The target is a DUF4189 domain-containing protein from Stenotrophomonas.

Target sequence: MPEGMDLYTSLAVSDSKQMVGSGNGMGAAEAKVRARKDCQDSGATDCVELITFPVRNHCMALAVDKGAKPGVRAIFASSAQAGTPEAAALGKSALDKCIASGAKQCGVNVEHCL

Starting nanobody (VHH), numbered sequentially along the chain: QVQLVETGGGLVQPGGSLRLSCTASGYTIDEYGMNWVRQAPGKGLEWLSGIIGYGGLTYYVDSVKGRFTISRDNAKNTLYLQMNSLQPDDTAVYFCARPFFFSINLGPAYWGQGTQVTVSS

Structure prediction before any mutation:
């Protein structure tokens, strides 16, 4: 096991390509650089940070708008420390972000804890 | 150079199991999220499962949830897909890939040659 049980995970999204890159790093900055590179490796030029969180004892949920056209944000994320009320509601948190964007075909795509 | 090589496919009967492997070179597999996708004959790519985060947050589409398990062994730089309760509709070429993606007909930046899984009586 690397010392990096305190590693960070970051996701970067390209709305034009409807892609998400992800990366892990020793510290938030390294994770963000890797996530952007992963997203850009697909040829996207509009990659931006979606979410960054510590890996240890954290959960994440994703919500997706299946009706989003290229160029419109289609994916929404929330994270929280495992074992907290926030973690128990992560699917709803991500879904609420999707709905608040004005999207009409939102669903929780993924919800999981480390 | 990034290379991904899938192995472990084959012919199985309905209800059978297979474990697919994906060995990566050119990077360490825990640096990025990894995914399994498949392509059935005459169909587009179908994203199945992903694993992100160093500790391994896992994600599945509903059609494989409970039957397939994604995992990885960082010491061997290898991603796995354990497939149980296989049915004829699971017949496809299976690829490991990155980045984690959500797309209409867009292929990933990195993927392997694929491994054929055939489920038939």
């Amino acid at each position: 096991m690397p010392e990096g049980m305190d590693l960070y995970t970051s996701l970067a999204v390209s709305d034009s390509k409807q892609m998400v890159g992800s990366g892990n790093g020793m510290g938030a900055a390294e994770a963000k650089v890797r996530a952007r590179k992963d997203c850009q490796d697909s040829g996207a030029t509009d990659c931006v940070e979606l979410i960054t969180f510590p890996v240890r004892n954290h959960c994440m949920a994703l919500a997706v708008d299946k009706g989003a056209k290229p160029g419109v944000r289609a994916i929404f994320a929330s994270s929280a420390q495992a074992g907290t009320p926030e973690a128990a509601a992560l699917g709803k948190s991500a879904l609420d972000k999707c709905i608040a964007s004005g999207a009409k075909q939102c669903g929780v795509n993924v919800e999981h804890c480390l | 150079q990034v290379q991904l090589v899938e192995t472990g496919g084959g012919l199985v009967q309905p209800g059978g199991s297979l474990r697919l492997s994906c060995t990566a070179s050119g990077y360490t597999i825990d640096e990025y999220g990894m995914n399994w996708v498949r392509q059935a004959p005459g169909k587009g790519l179908e994203w199945l499962s992903g694993i992100i985060g160093y500790g391994g947050l896992t994600y599945y589409v509903d059609s494989v949830k409970g039957r397939f398990t994604i995992s990885r062994d960082n010491a061997k730089n290898t991603l796995y897909l354990q497939m149980n309760s296989l049915q004829p509709d699971d017949t496809a070429v299976y690829f490991c890939a990155r980045p984690f993606f959500f797309s209409i007909n867009l292929g990933p930046a990195y993927w392997g040659q694929g491994t054929q899984v055939t489920v038939s009586s």

All structures and binding outcomes here are computed predictions, and none has been measured experimentally.

The predicted outcome of Y32N for engagement of the target is a large loss, so the starting design remains the current lead. The binder's Tyr32, in CDR1, lies against Arg34 and Asp38 on a target helix. With asparagine there, the nanobody has no reliable modeled position on the target. The short amide probably cannot replace the broad surface that the ring offers these charged side chains.

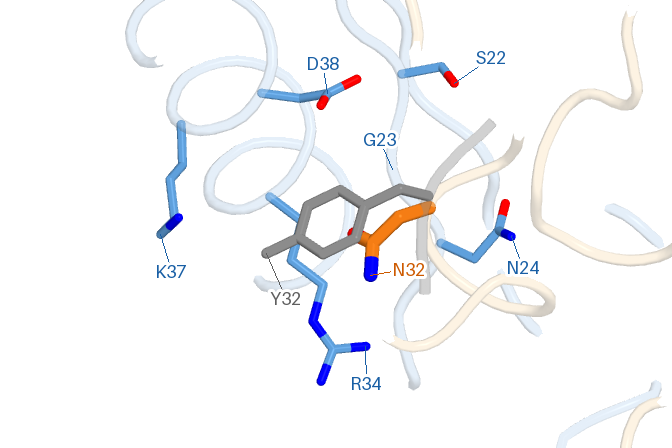
Y32N overlaid on the earlier design's pose, with the old side chain gray, the new one orange and target residues, including Arg34 and Asp38, blue. Throughout, dashed lines are the polar contacts of just the one model drawn; the text goes by what most predictions agree on, which may be fewer bonds.

The I52T variant is predicted to bind far less strongly than the current lead. The binder's Ile52, in CDR2, only grazes Thr9, Leu11, Ser22 and Met60 on the target's strands, yet threonine leaves the binding mode uncertain. Such light contacts do not explain so large a loss, although isoleucine may help to support the loop or exclude water.

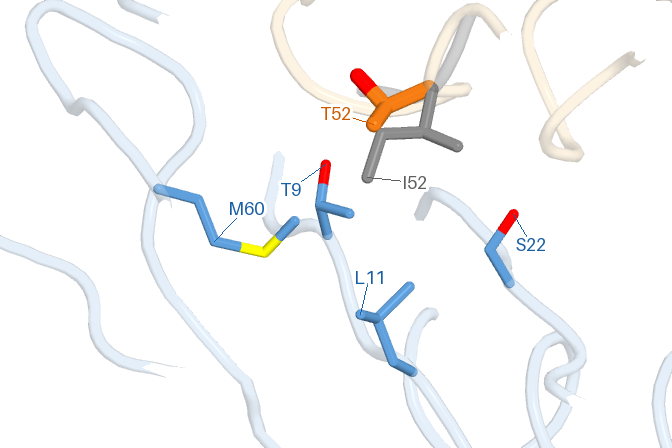
I52T overlaid on the earlier pose, with target Thr9, Leu11, Ser22 and Met60.

Computed binding by the Y32S variant trails far behind that of the current lead. Serine removes the binder ring that rests on target Arg34 and Asp38, and no dependable complex emerges. As with asparagine, a small polar group is not enough, which suggests that tyrosine matters for its size and aromatic face.

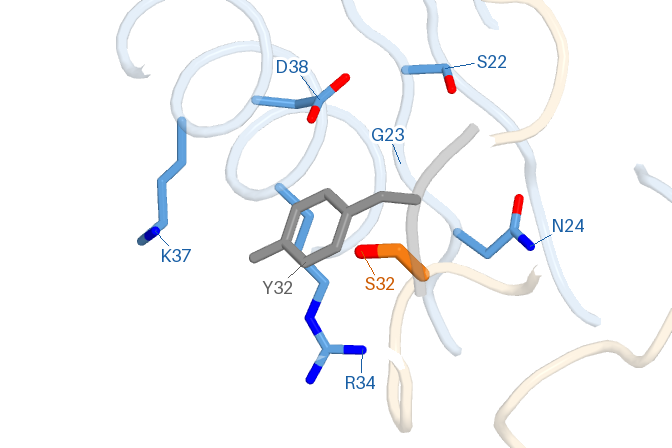
Y32S, with target residues including Arg34, Lys37 and Asp38.

The I52S substitution underperforms the current lead by a wide margin in the predictions. Serine is smaller and less hydrophobic than threonine, and it too gives no trustworthy placement. Together, the two variants suggest that binder position 52 needs nonpolar bulk near target Leu11 and Met60, even where direct contact is slight.

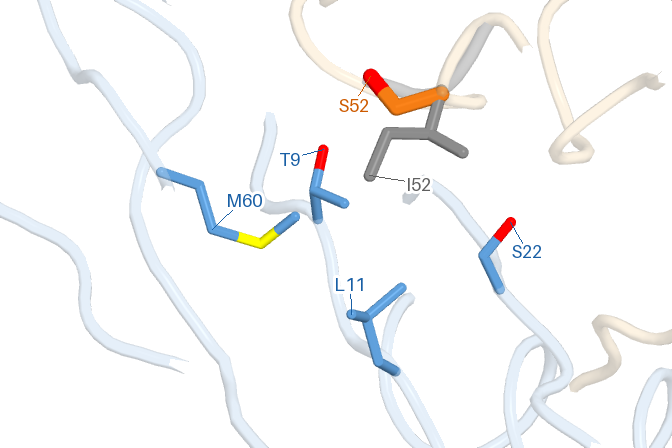
I52S superimposed on the earlier pose, with target Thr9, Leu11, Ser22 and Met60.

For Y54L, the expected outcome is a large loss of target engagement. The binder's Tyr54, in CDR2, packs against target Leu7 and Val55, whereas the leucine variant cannot be placed with confidence. Leucine might seem a natural partner for those aliphatic residues, so the ring's shape, its reach or its hydroxyl probably supplies something that hydrophobicity alone does not.

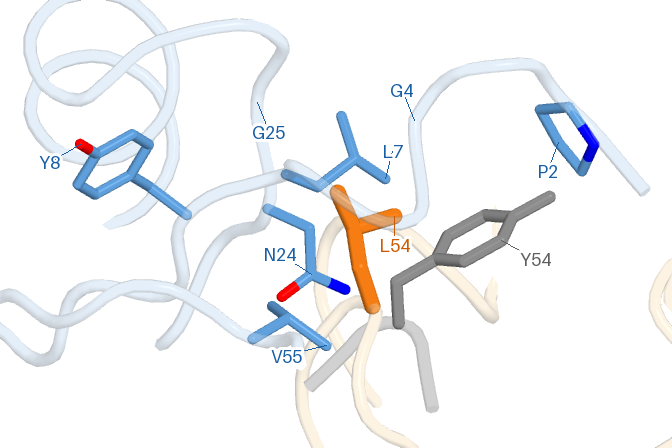
Y54L overlaid on the earlier pose, with target residues including Leu7, Asn24, Gly25 and Val55.

The Y59W variant is modeled to bind about as strongly as the current lead and is not carried forward. In CDR2, the binder's Tyr59 contacts target Met60 and Val110, while tryptophan keeps only Val110. The site appears to have room for a larger aromatic group without rewarding it.

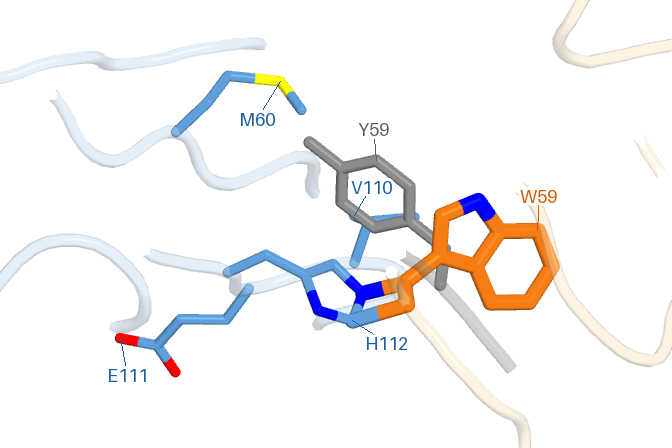
Y59W, with target Met60, Val110, Glu111 and His112.

Predicted binding by the L57Q variant falls far short of that of the current lead. The binder's Leu57, also in CDR2, sits against target Phe53, Met60, His112 and Leu114, a largely nonpolar patch. Glutamine yields no well-defined complex. A likely reason is that its amide would have to shed water while finding few hydrogen-bond partners on this surface.

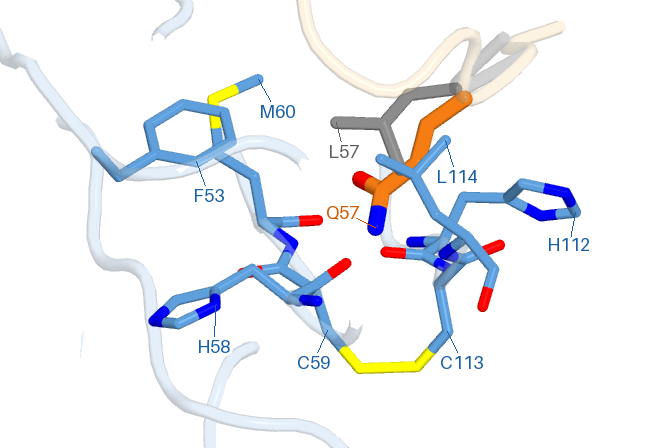
L57Q superimposed on the earlier pose, with target residues including Phe53, Met60, His112 and Leu114.

With Y110D, the nanobody greatly underperforms the current lead in computed binding. Its Tyr110, in CDR3, both leans on and hydrogen-bonds to Asp41 of the target helix, and the aspartate variant has no reliable bound arrangement. The substitution removes the ring and would bring a negative charge close to another, either of which could account for the loss.

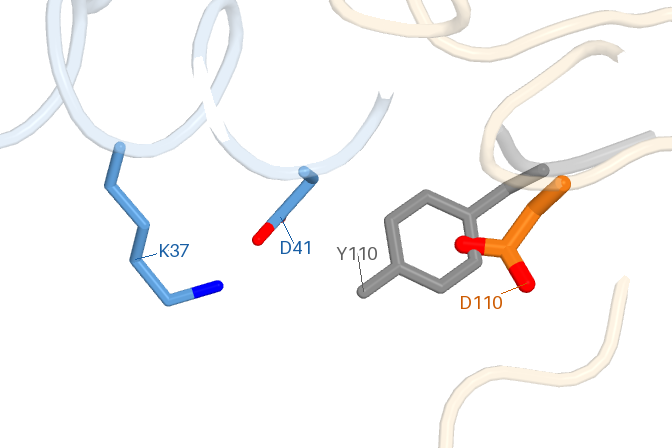
Y110D overlaid on the earlier pose, with target Lys37 and Asp41.

The outcome of G56K for target engagement is a predicted improvement, and this variant becomes the current lead. The binder's Gly56, in CDR2, only brushes target His112 and Leu114, whereas lysine packs against Val55 and Leu114. These partners are nonpolar, so the benefit may come from lysine's long hydrocarbon stem more than its charge. Nearby binder residues give up some packing in exchange: Leu57 loses target His112 and Leu114, and Tyr59 loses target Met60.

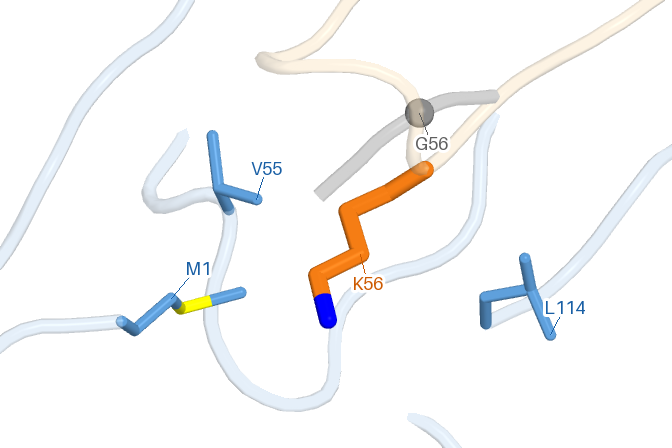
G56K, with target Met1, Val55 and Leu114.

The P108K variant, made on the G56K background, is expected to bind less strongly than the current lead. In CDR3, the binder's Pro108 makes only glancing contact with target Met19, and lysine instead reaches target Ser42. Binder Tyr59 regains target Met60, but Gly33 loses a backbone hydrogen bond with target Ser22, and Leu106 and Ala109 lose their packing against target Lys17 and Asp41, respectively. The new contacts apparently do not repay these scattered losses.

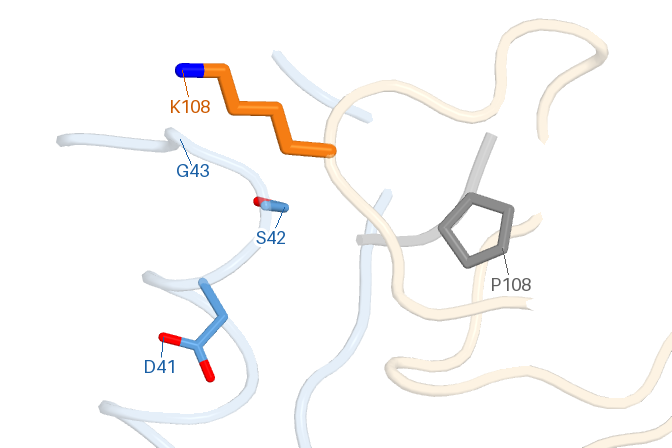
P108K, with the old binder laid onto the new pose beside target Asp41, Ser42 and Gly43.

Modeled binding by the F101Y variant resembles that of the current lead, and phenylalanine is retained. Either ring at this CDR3 position rests on target Met19. The added hydroxyl gains no contact, consistent with the shared aromatic ring doing the work.

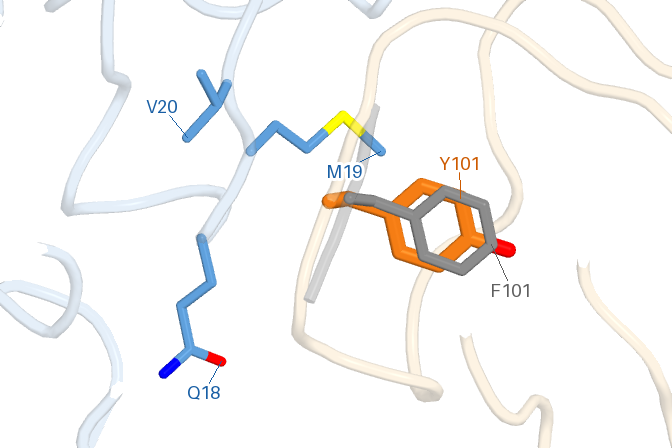
F101Y, with target Gln18, Met19 and Val20.

The P108M substitution underperforms the current lead in predicted binding. Like proline, methionine scarcely reaches target Met19. Binder Pro99 and Phe102 gain packing against that residue, and Leu57 recovers target Leu114. However, Phe102 loses its backbone hydrogen bond with target Gln18, Tyr110 its hydrogen bond to target Asp41, and Ala109 its contact with target Ser42. Both replacements for Pro108 disturb contacts elsewhere, suggesting that its rigid ring helps to hold CDR3 in shape.

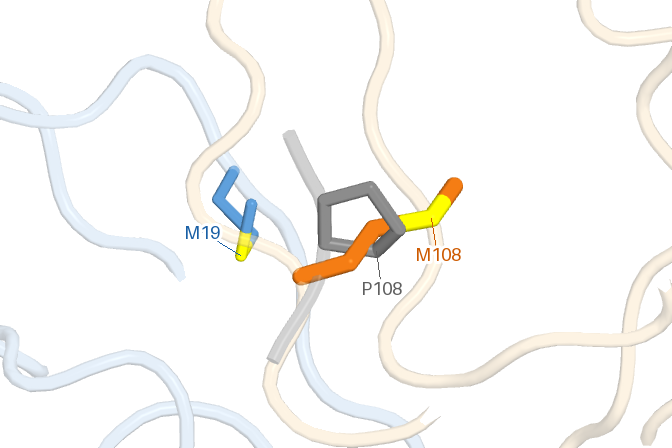
P108M, with target Met19.

For F100H, the computed outcome is a large loss of target engagement. Histidine preserves both the backbone hydrogen bonding and the packing that the binder's Phe100, in CDR3, makes with target Val20. Binder Leu57 even regains target His112 and Leu114, and Phe102 adds target Met19. The contacts therefore do not explain the result, though a more polar ring may be less suited to lying against valine.

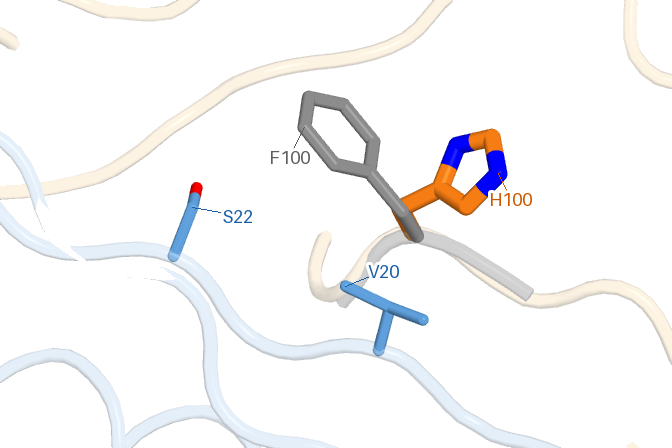
F100H, with target Val20 and Ser22.

The P99T variant is predicted to bind much less strongly than the current lead. The binder's Pro99 sits against Asp38 of the target helix, and with threonine the complex is too uncertain for contacts to be assigned. Proline restricts the backbone, and here it may position the neighboring CDR3 residues for hydrogen bonding along the target strand.

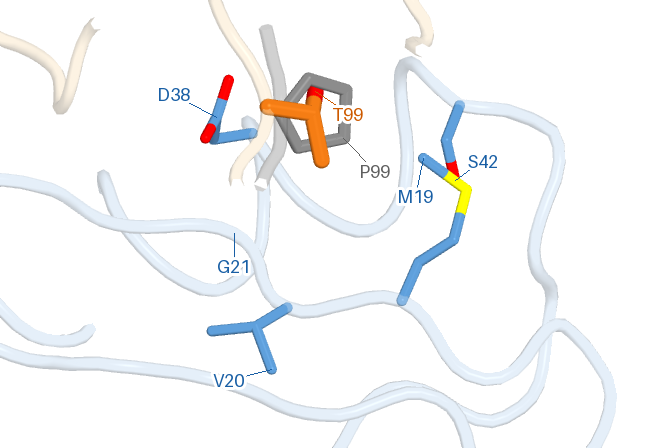
P99T, with target residues including Met19, Val20 and Asp38.

Expected binding by the L57G variant lags far behind that of the current lead. In that lead, the binder's Leu57 packs only against target Phe53, yet removing its side chain leaves no convincing bound position. Glycine gives up nonpolar surface and may also loosen CDR2. Taken with the glutamine result, this points to a need for a substantial hydrophobic group.

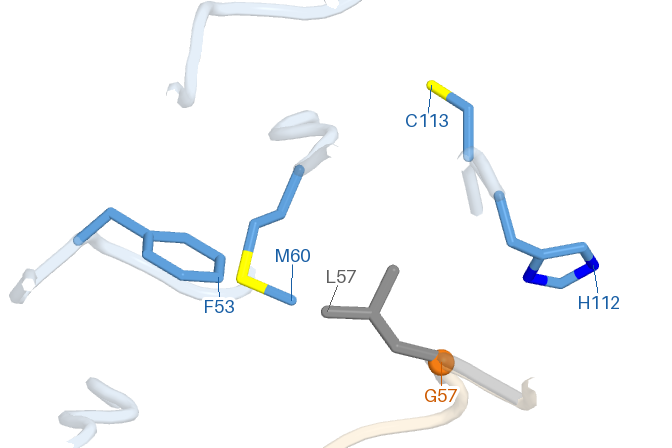
L57G overlaid on the earlier pose, with target Phe53, Met60, His112 and Cys113.

The L57F substitution outperforms the current lead in modeled binding and is kept alongside G56K. Where leucine contacts only target Phe53, the binder's Phe57 also covers His58, Cys59 and Met60. Elsewhere, binder Phe102 gains packing against target Val20. The broad ring probably fills the nonpolar patch more completely, which agrees with the losses seen for both glutamine and glycine.

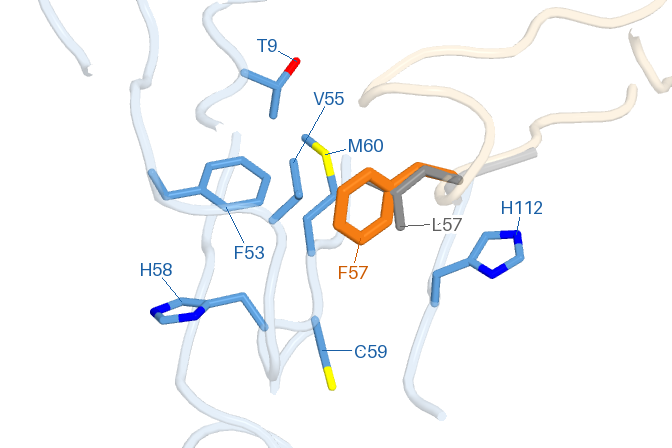
L57F, with target residues including Phe53, His58, Cys59 and Met60.

The best design overall carries G56K and L57F. It is predicted to bind far better than the starting nanobody, and its interface is modeled with confidence.

Final sequence: QVQLVETGGGLVQPGGSLRLSCTASGYTIDEYGMNWVRQAPGKGLEWLSGIIGYGKFTYYVDSVKGRFTISRDNAKNTLYLQMNSLQPDDTAVYFCARPFFFSINLGPAYWGQGTQVTVSS

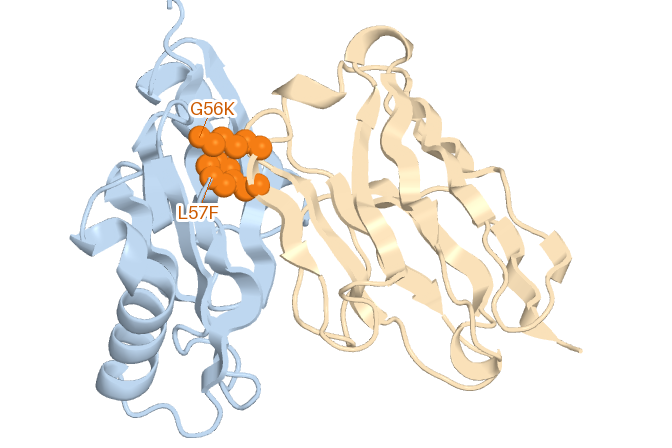
The whole final complex, with the target pale blue, the binder pale orange and the side chains changed by G56K and L57F as orange spheres.

Against this target, the predictions favor a binder that combines backbone hydrogen bonds to the strands with broad side-chain packing. In the final model, the backbones of binder Asp30, Glu31 and Gly53 bond to target Asn24, and that of Gly33 to target Ser22. Binder Phe100 and Phe102 pair with the backbones of target Val20 and Gln18, respectively.

The predicted gains come from added packing in CDR2. Position 57 favors a large hydrophobic ring against target Phe53 and Met60. Position 56 favors lysine over glycine, and in the final model it lies on target Val55 and hydrogen-bonds to the backbones of Val55 and His58. Position 52 is best left as isoleucine, which now packs against target Leu11 and Met60. Position 54 favors tyrosine, which contacts target Leu7 and hydrogen-bonds to the Gly25 backbone.

Along the charged target helix, the favored design keeps binder Tyr32 against Arg34 and Asp38, and binder Tyr110 against Asp41. Salt bridges join binder Glu31 to target Arg34 and binder Arg98 to target Asp38, although no variant tests them. Binder positions 59 and 101 accept the alternative aromatics tried, without predicted benefit.

The predictions argue against small or polar replacements at binder positions 32, 52 and 57, leucine at 54, histidine at 100 and aspartate at 110. They also favor keeping Pro99 and Pro108. As Ile52 and Pro108 illustrate, a binder residue that hardly touches the target can still be costly to replace.